Side-chain changes in a minibinder against septicolysin

The starting design was a 91-residue minibinder that laid its strands and their connecting loops across a helical face of septicolysin, a protein from Actinomycetes. All structures and binding effects described here were computed, and none was measured.

Target sequence: MKLAEALARRAELTQRFQELRGRAVASARHQEGDQPDEDPGELLAEAERVAAELEELMARINATNLATEVEPGLTVTRALARRDVLRLRRDLRVDLADAGSVGQGGRFGRSEIKSVSSVDVRALRHDADALAAELRALDSRLQATNWTTEVVDG

Starting binder: DEKIIKYENGMIFVRKNSIVVIFGQDGYVVSIYGDGFMVTVPEVLIGRVVSEKELTFEEAEKFIDKEIDDPEIRKTVKEALKILKEKKKRQ

This is the structural model for those sequences.
């Protein structure tokens, strides 16, 4: 199984579990003399089977990520951490640039008190663009790796 | 009906009643659920999953807007929802 297929299966099992959880909870009580909509014991048993498959698959994906490099010296595990932090660093610079932009505050004719930027908005936007480009490049390498990698035993 | 659509930074797996959107290793799922839709979004940094079911198309769009901050991922998941809406009409 390719890593990309395993990732899709993990996402599907995750949604399946949430769906079974919702159905089981909705069927936890019923009116005396009526039938329950579904058997919560059977829904719970199916949810347990899904959870077991999900655990096995998560372990195999994690083992594969640790054993696989998206480029020399950079494992998938490390690349995922770098991607997540790049997103945080980019978003901080975007948020800071937005907050530092002149378009903030109210107006009340000539009684308006002006505010001034405490930051170099143009530099922040330039840096955010560079981080976004780095993030796109890393995501592209991750996608290529997802398709070329066979999942290992966990 | 199973198809795979590859983008530079992500991919879409089209299933019978659902679509899986992968960015990096994060999976977003939209599916037909009853007379509406179910949407599942991961929170990668804290390992939490957020999911809502029995959403109208408009409610699903709002949930996607609320739960997905990345504009590219949001756009792609919304496109998956539109594809799924058209598939649902044919059923």
């Amino acid at each position: 199984m390719k890593l990309a297929e395993a990732l899709a299966r993990r996402a599907e099992l995750t949604q399946r579990f949430q769906e079974l959880r919702g159905r089981a909870v909705a069927s936890a009580r019923h009116q005396e003399g009526d039938q329950p909509d579904e058997d919560p014991g059977e829904l719970l048993a199916e949810a347990e089977r899904v959870a077991a498959e999900l655990e096995e698959l998560m372990a195999r994906i994690n083992a594969t990520n640790l054993a696989t490099e998206v480029e020399p010296g950079l494992t998938v595990t490390r690349a995922l951490a770098r991607r997540d932090v790049l997103r945080l660093r980019r978003d901080l610079r975007v948020d800071l640039a937005d907050a530092g932009s002149v378009g903030q505050g109210g107006r009340f004719g000539r009684s308006e008190i002006k505010s001034v930027s405490s930051v170099d908005v143009r530099a922040l936007r330039h840096d955010a663009d560079a981080l976004a480009a780095e993030l796109r490049a890393l995501d592209s390498r991750l996608q290529a790796t997802n398709w070329t990698t066979e999942v290992v035993d966990g | 009906d199973e198809k795979i659509i590859k983008y530079e930074n992500g991919m879409i797996f089209v299933r019978k009643n659902s679509i899986v959107v992968i960015f990096g290793q994060d999976g977003y799922v939209v599916s037909i659920y009853g007379d509406g839709f179910m949407v599942t979004v991961p929170e990668v940094l804290i390992g939490r999953v957020v999911s809502e079911k029995e959403l109208t198309f408009e409610e699903a769009e709002k949930f996607i807007d609320k739960e997905i901050d990345d504009p590219e991922i949001r756009k792609t998941v919304k496109e998956a929802l539109k594809i799924l809406k058209e598939k649902k009409k044919r059923q």

The binder's Ile4, Lys6, Met11 and Phe13 gathered around the target's Trp147. Its central strands crossed the target helix running from Ala8 to Glu19, and its Gln25 reached toward the target's Leu7, Arg10, Asn65 and Leu80. Salt bridges joined binder Arg15, Asp26 and Asp70 to target Glu12, Arg83 and Arg90, respectively. Each variant was made from the best design at the time, called the parent.

With G24H in place, the binder was predicted to underperform the parent. The loop residue Gly24 had made a backbone hydrogen bond to the target's Asn146, whereas the variant could not be placed reliably. The loop may need glycine's small size or backbone freedom.

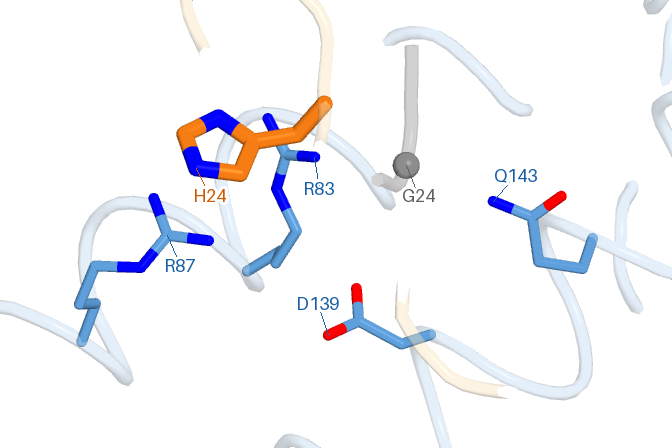
G24H laid onto the parent's pose near target Arg83, Arg87, Asp139 and Gln143, with the old side chain gray, the new one orange and target residues blue. The close-ups each come from a single predicted structure, whose polar contacts are dashed; the text follows the consensus of the predictions, so the two can differ.

The binder with K6G and E8S was expected to bind less avidly than the parent. Lys6 had rested against the target's Trp147, and Glu8 had only grazed its Ser140 and Gln143. The variant's position was uncertain. Glycine could have uncovered the tryptophan or loosened the first strand, but the two substitutions cannot be separated.

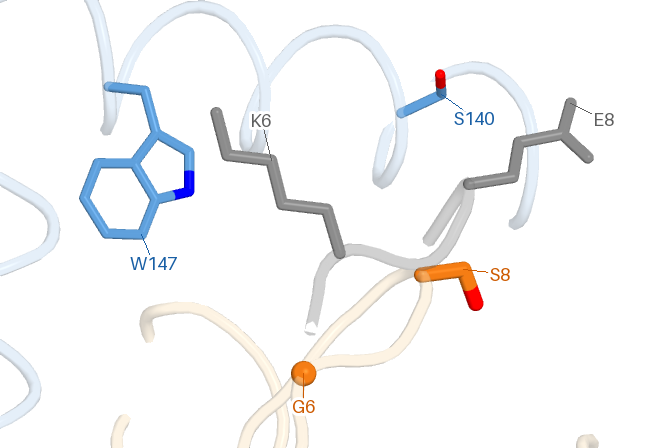
K6G and E8S with target Ser140 and Trp147.

The variant combining M11S and L45N showed improved predicted binding and became the parent. Met11, on the second strand, had lain against the target's Gln143 and Trp147, and Ser11 hydrogen-bonded to both. A small hydroxyl plausibly suits the glutamine amide and indole NH. Asn45 gave up the leucine's loop contacts with target Asp84 and Leu88, and binder Val49 and Ser51 lost contacts too. This comparison alone could not divide the credit.

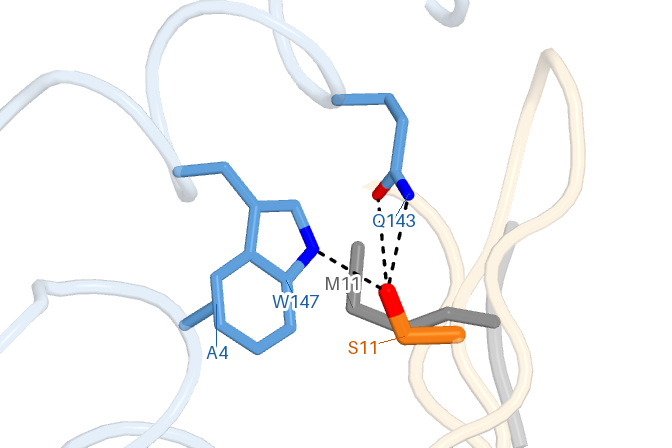
M11S with target Ala4, Gln143 and Trp147.

With Q25N in place, the modelled binder outbound the parent by a wide margin, and the substitution was kept. Asn25 retained the backbone hydrogen bond to the target's Arg10, the hydrogen bond to its Asn65 and the contact with its Leu80, while no longer touching its Leu7. With no new partner to explain the gain, one inference is that the shorter amide made the same bonds with less crowding.

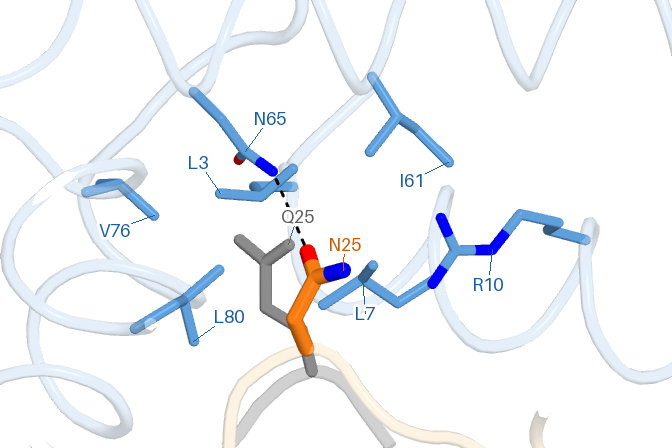
Q25N among target Leu7, Arg10, Asn65 and Leu80.

The binder with N25L and D26Q was predicted to bind far less avidly than the parent. Leu25 nestled among the target's Leu7, Val76, Leu80 and Leu142 and kept the backbone bond to Arg10, but could not hydrogen-bond to Asn65. Gln26 merely brushed the target's Arg83, where aspartate had formed a salt bridge. Added hydrophobic contact apparently did not repay the polar losses, though either substitution could have done most of the harm.

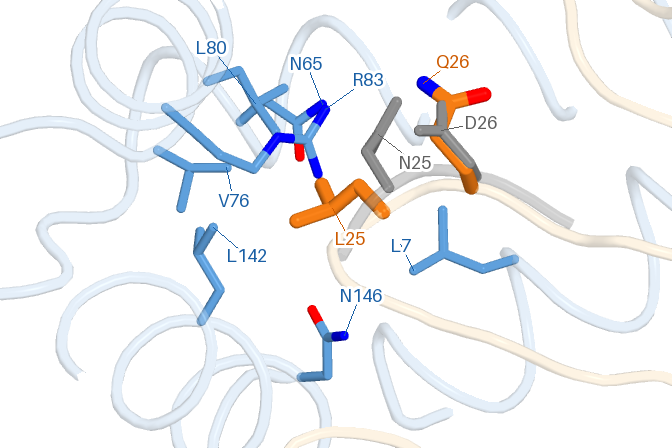
N25L and D26Q with target Leu7, Asn65, Val76, Leu80, Arg83 and Leu142.

The V20I variant showed essentially unchanged computed binding, so the parent stayed. On the third strand, isoleucine met the target's Ala8 and Glu12 just as valine had. Both are β-branched and suit a strand, and the extra carbon found no new partner.

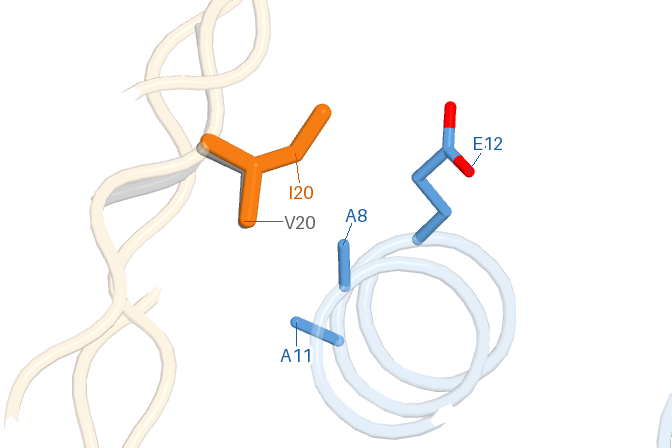
V20I beside target Ala8, Ala11 and Glu12.

With R15Q and V20P in place, the binder fell far below the parent in the predictions. No dependable binding arrangement emerged. Glutamine lacks the charge that had paired Arg15 with the target's Glu12, and proline, lacking a backbone NH, may have disrupted the strand lying over target Ala8 and Glu12. Their separate effects remained unknown.

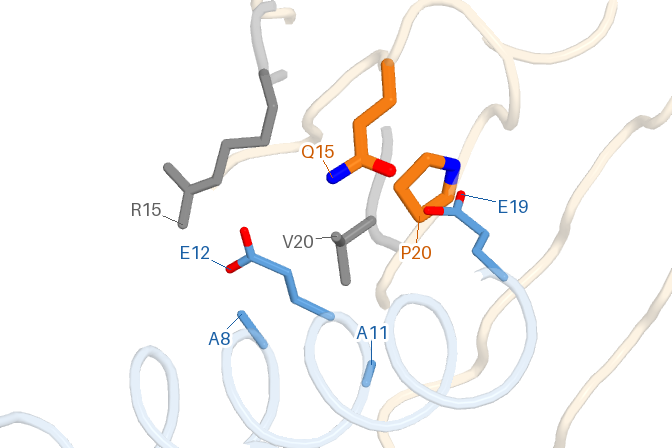
R15Q and V20P with target Ala8, Ala11, Glu12 and Glu19.

The binder with E52V was expected to bind less avidly than the parent. Glu52, on the sixth strand, had no lasting contact with the target. Valine skimmed the target's Gln18, Arg21 and Gly22, and binder Val49 gained a contact with Gln18. These contacts did not explain the decline, though removing a negative charge near an arginine may have mattered.

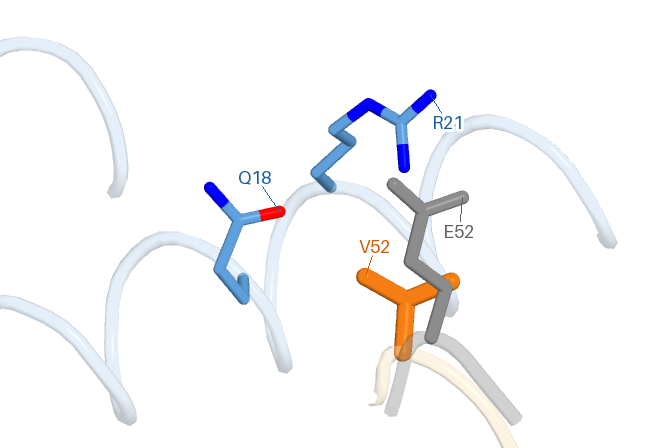
E52V near target Gln18 and Arg21.

The variant carrying V44P and R48N showed improved modelled binding and replaced the parent. Neither old residue had engaged the target consistently, nor did Pro44, but Asn48 settled against the target's Thr14. Binder Glu8 also came against target Ser140. Proline may have stiffened its loop, or losing arginine may have eased the approach to an arginine-rich surface, but neither substitution was tested alone.

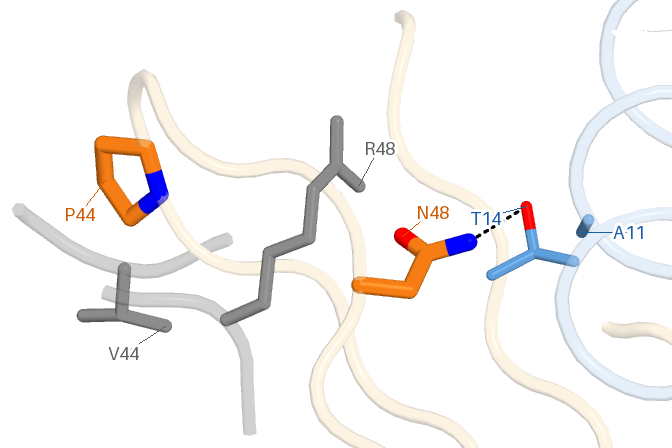
V44P and R48N near target Ala11 and Thr14, with the old binder laid onto the new pose.

With V20I in place on this newer parent, the binder was predicted to match it and was not kept. Ile20 touched the target's Ala8 but no longer its Glu12. Binder Ser31 gained a hydrogen bond to target Glu19, while binder Glu8 left target Ser140, with no evident net effect.

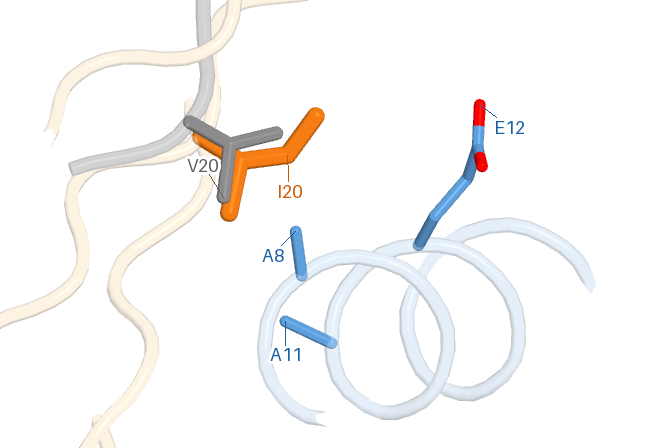
V20I with target Ala8, Ala11 and Glu12.

The binder with K6R was expected to bind about as avidly as the parent, which was retained. Arginine lay against the target's Trp147 as lysine had, suggesting that either long, positive side chain can cover the aromatic ring.

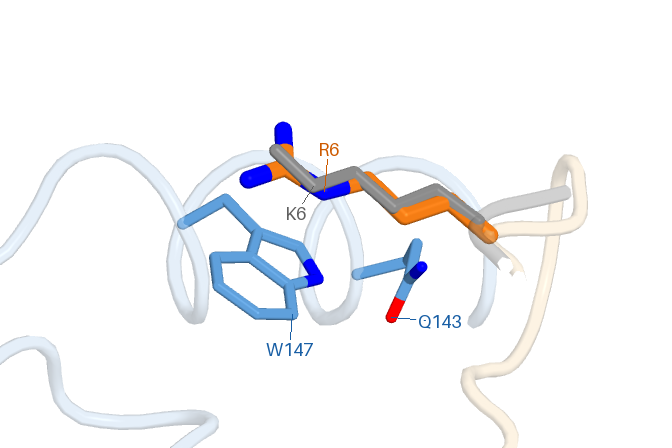
K6R beside target Gln143 and Trp147.

The R15F variant showed reduced predicted binding. Phenylalanine still touched the target's Glu12, but the salt bridge was gone, as was binder Val20's contact with that glutamate. New contacts from binder Ser31 to target Gln15 and Glu19 did not compensate. This loop position probably needs its positive charge.

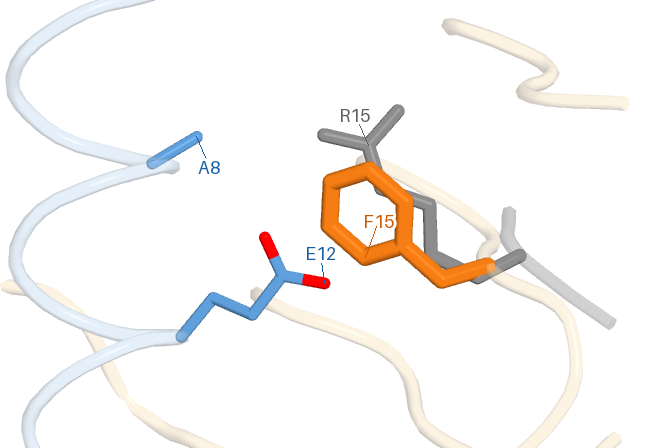
R15F with target Ala8 and Glu12.

With Y7S in place, the modelled binder roughly matched the parent, and tyrosine stayed. Both residues hydrogen-bonded to the target's Gln143 through the loop backbone, which would explain why the ring was dispensable.

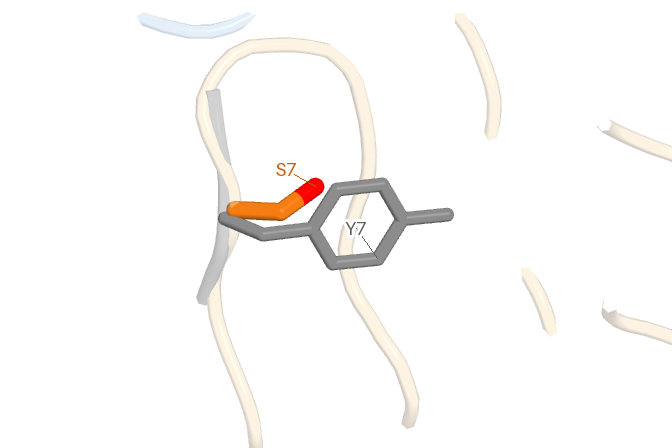
Y7S, with no target residue close enough to be drawn.

The binder with S11M was predicted to bind much less avidly than the parent. The restored methionine touched the target's Ala4, Gln143 and Trp147 but lost serine's hydrogen bonds to the latter two. This reversal isolated position 11, suggesting that Ser11 had contributed to the earlier paired gain and that polar pairing mattered more here than bulk.

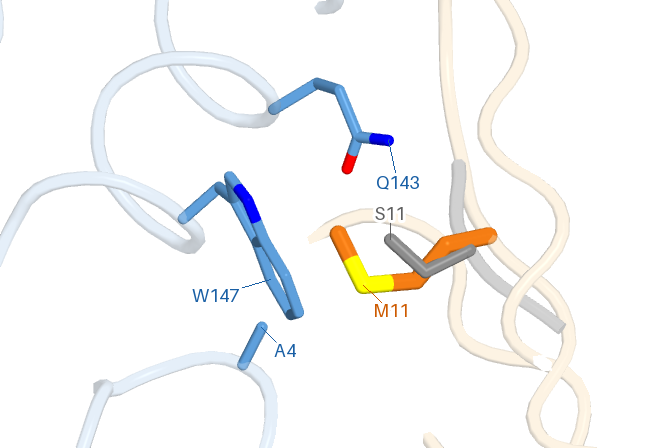
S11M with target Ala4, Gln143 and Trp147.

The variant with T40I and N48H showed little change in computed binding and was set aside. On the fifth strand, Ile40 traded threonine's hydrogen bond to the target's Gln15 for broader contact with its Thr14, Gln15 and Gln18. His48 stayed against Thr14 and added a hydrogen bond to Gln18. Gains and losses may have cancelled.

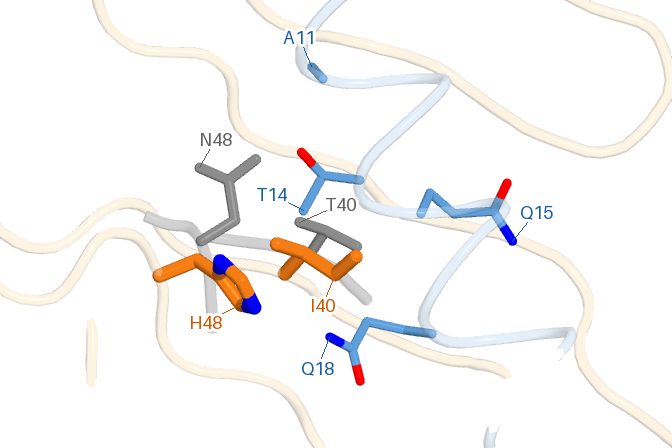
T40I and N48H with target Ala11, Thr14, Gln15 and Gln18.

With P42E in place, the binder was predicted to outbind the parent and was carried forward. Pro42, on the fifth strand, had held no steady contact. Glutamate lay along the target's Arg10 and Ala11, forming a salt bridge with Arg10 and hydrogen bonds to the Ala11 backbone and to Thr14. Binder Ser51 also regained contact with target Gln18. The carboxylate probably helped by reaching polar groups that proline had left unused.

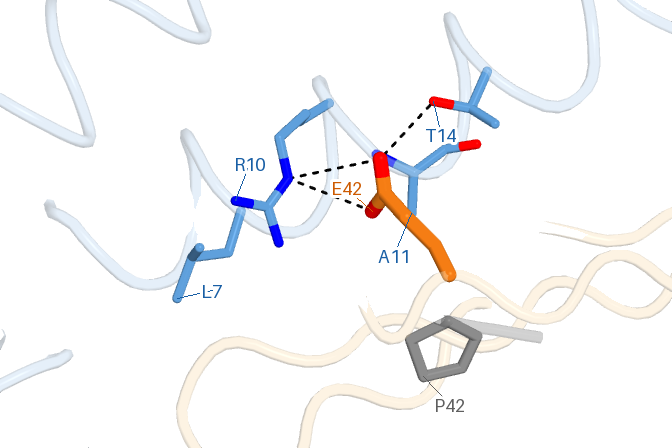
P42E with target Leu7, Arg10, Ala11 and Thr14.

The binder with D70E was expected to bind about as avidly as the parent, so aspartate remained. By this stage the loop residue Asp70 paired with the target's Arg87. The longer glutamate bridged to both Arg87 and Arg90 but also approached the target's Asp91, whose like charge may have offset the benefit.

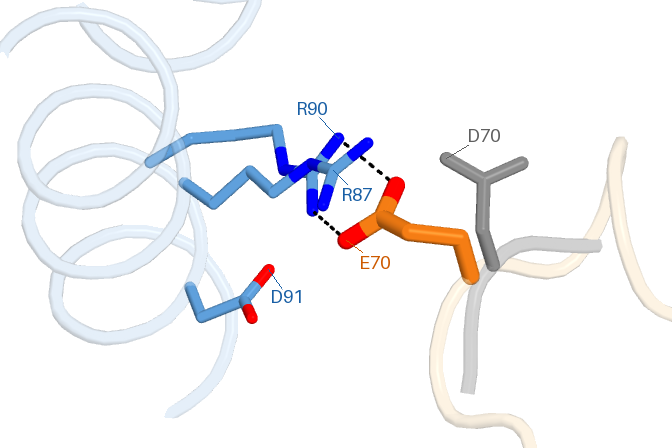
D70E near target Arg87, Arg90 and Asp91.

The Y7W variant showed essentially unchanged predicted binding and was not adopted. Tryptophan preserved the backbone hydrogen bond to the target's Gln143 and added nothing. As with serine, the side chain seemed to matter little.

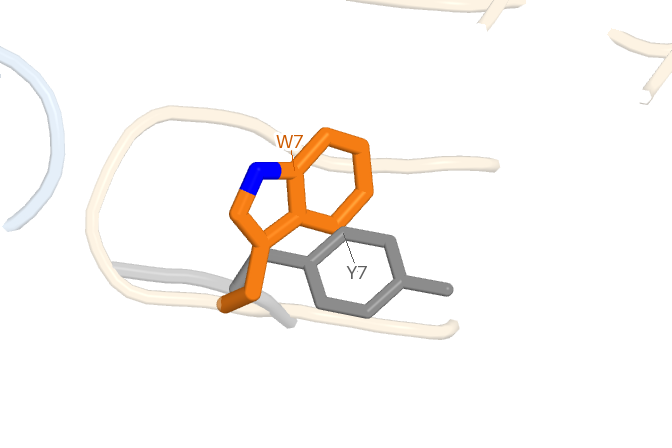
Y7W, with no target residue near enough to be shown.

The best design overall was the P42E variant, which also carried M11S, Q25N, V44P, L45N and R48N. It was predicted to bind far better than the starting design, with a confidently modelled interface.

Final binder: DEKIIKYENGSIFVRKNSIVVIFGNDGYVVSIYGDGFMVTVEEPNIGNVVSEKELTFEEAEKFIDKEIDDPEIRKTVKEALKILKEKKKRQ

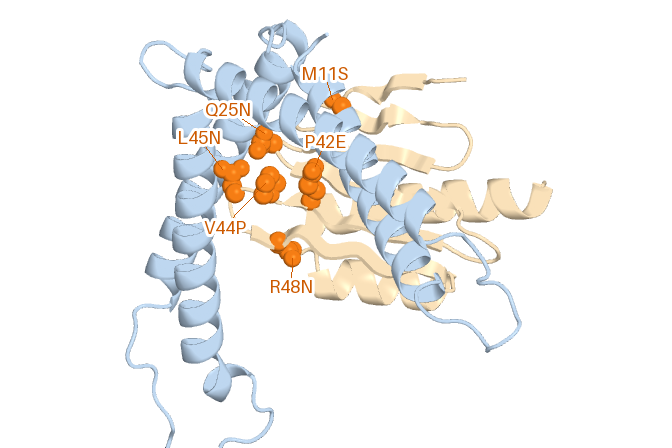
The final complex, with the target pale blue, the binder pale orange and side chains that differ from the start shown as orange spheres.

The predictions favored well-fitted polar side chains at this target's key sites. The clearest preferences in the binder were serine at position 11, bonding to target Gln143 and Trp147, and asparagine at 25, bonding to target Asn65 and, through its backbone, Arg10. They also favored glutamate at 42 against target Arg10 and Thr14, arginine at 15 opposite target Glu12, and glycine at 24 beside target Asn146. Binder Asp26 opposite target Arg83 looked worth keeping, though it was never changed alone. Around these, binder Ile4, Phe13, Ile22, Val29 and Met38 supplied nonpolar contact with target Trp147 and the helix from Ala4 to Glu19, but were not varied.

The models tolerated lysine or arginine at binder position 6, small or aromatic residues at 7, valine or isoleucine at 20, and either acid at 70. They disfavored methionine at 11, phenylalanine at 15, histidine at 24 and valine at 52, along with the paired changes that put glycine at 6, proline at 20 or leucine at 25. Above all, they argued against giving up the polar bonds at 11, 15 and 25 for more hydrophobic contact.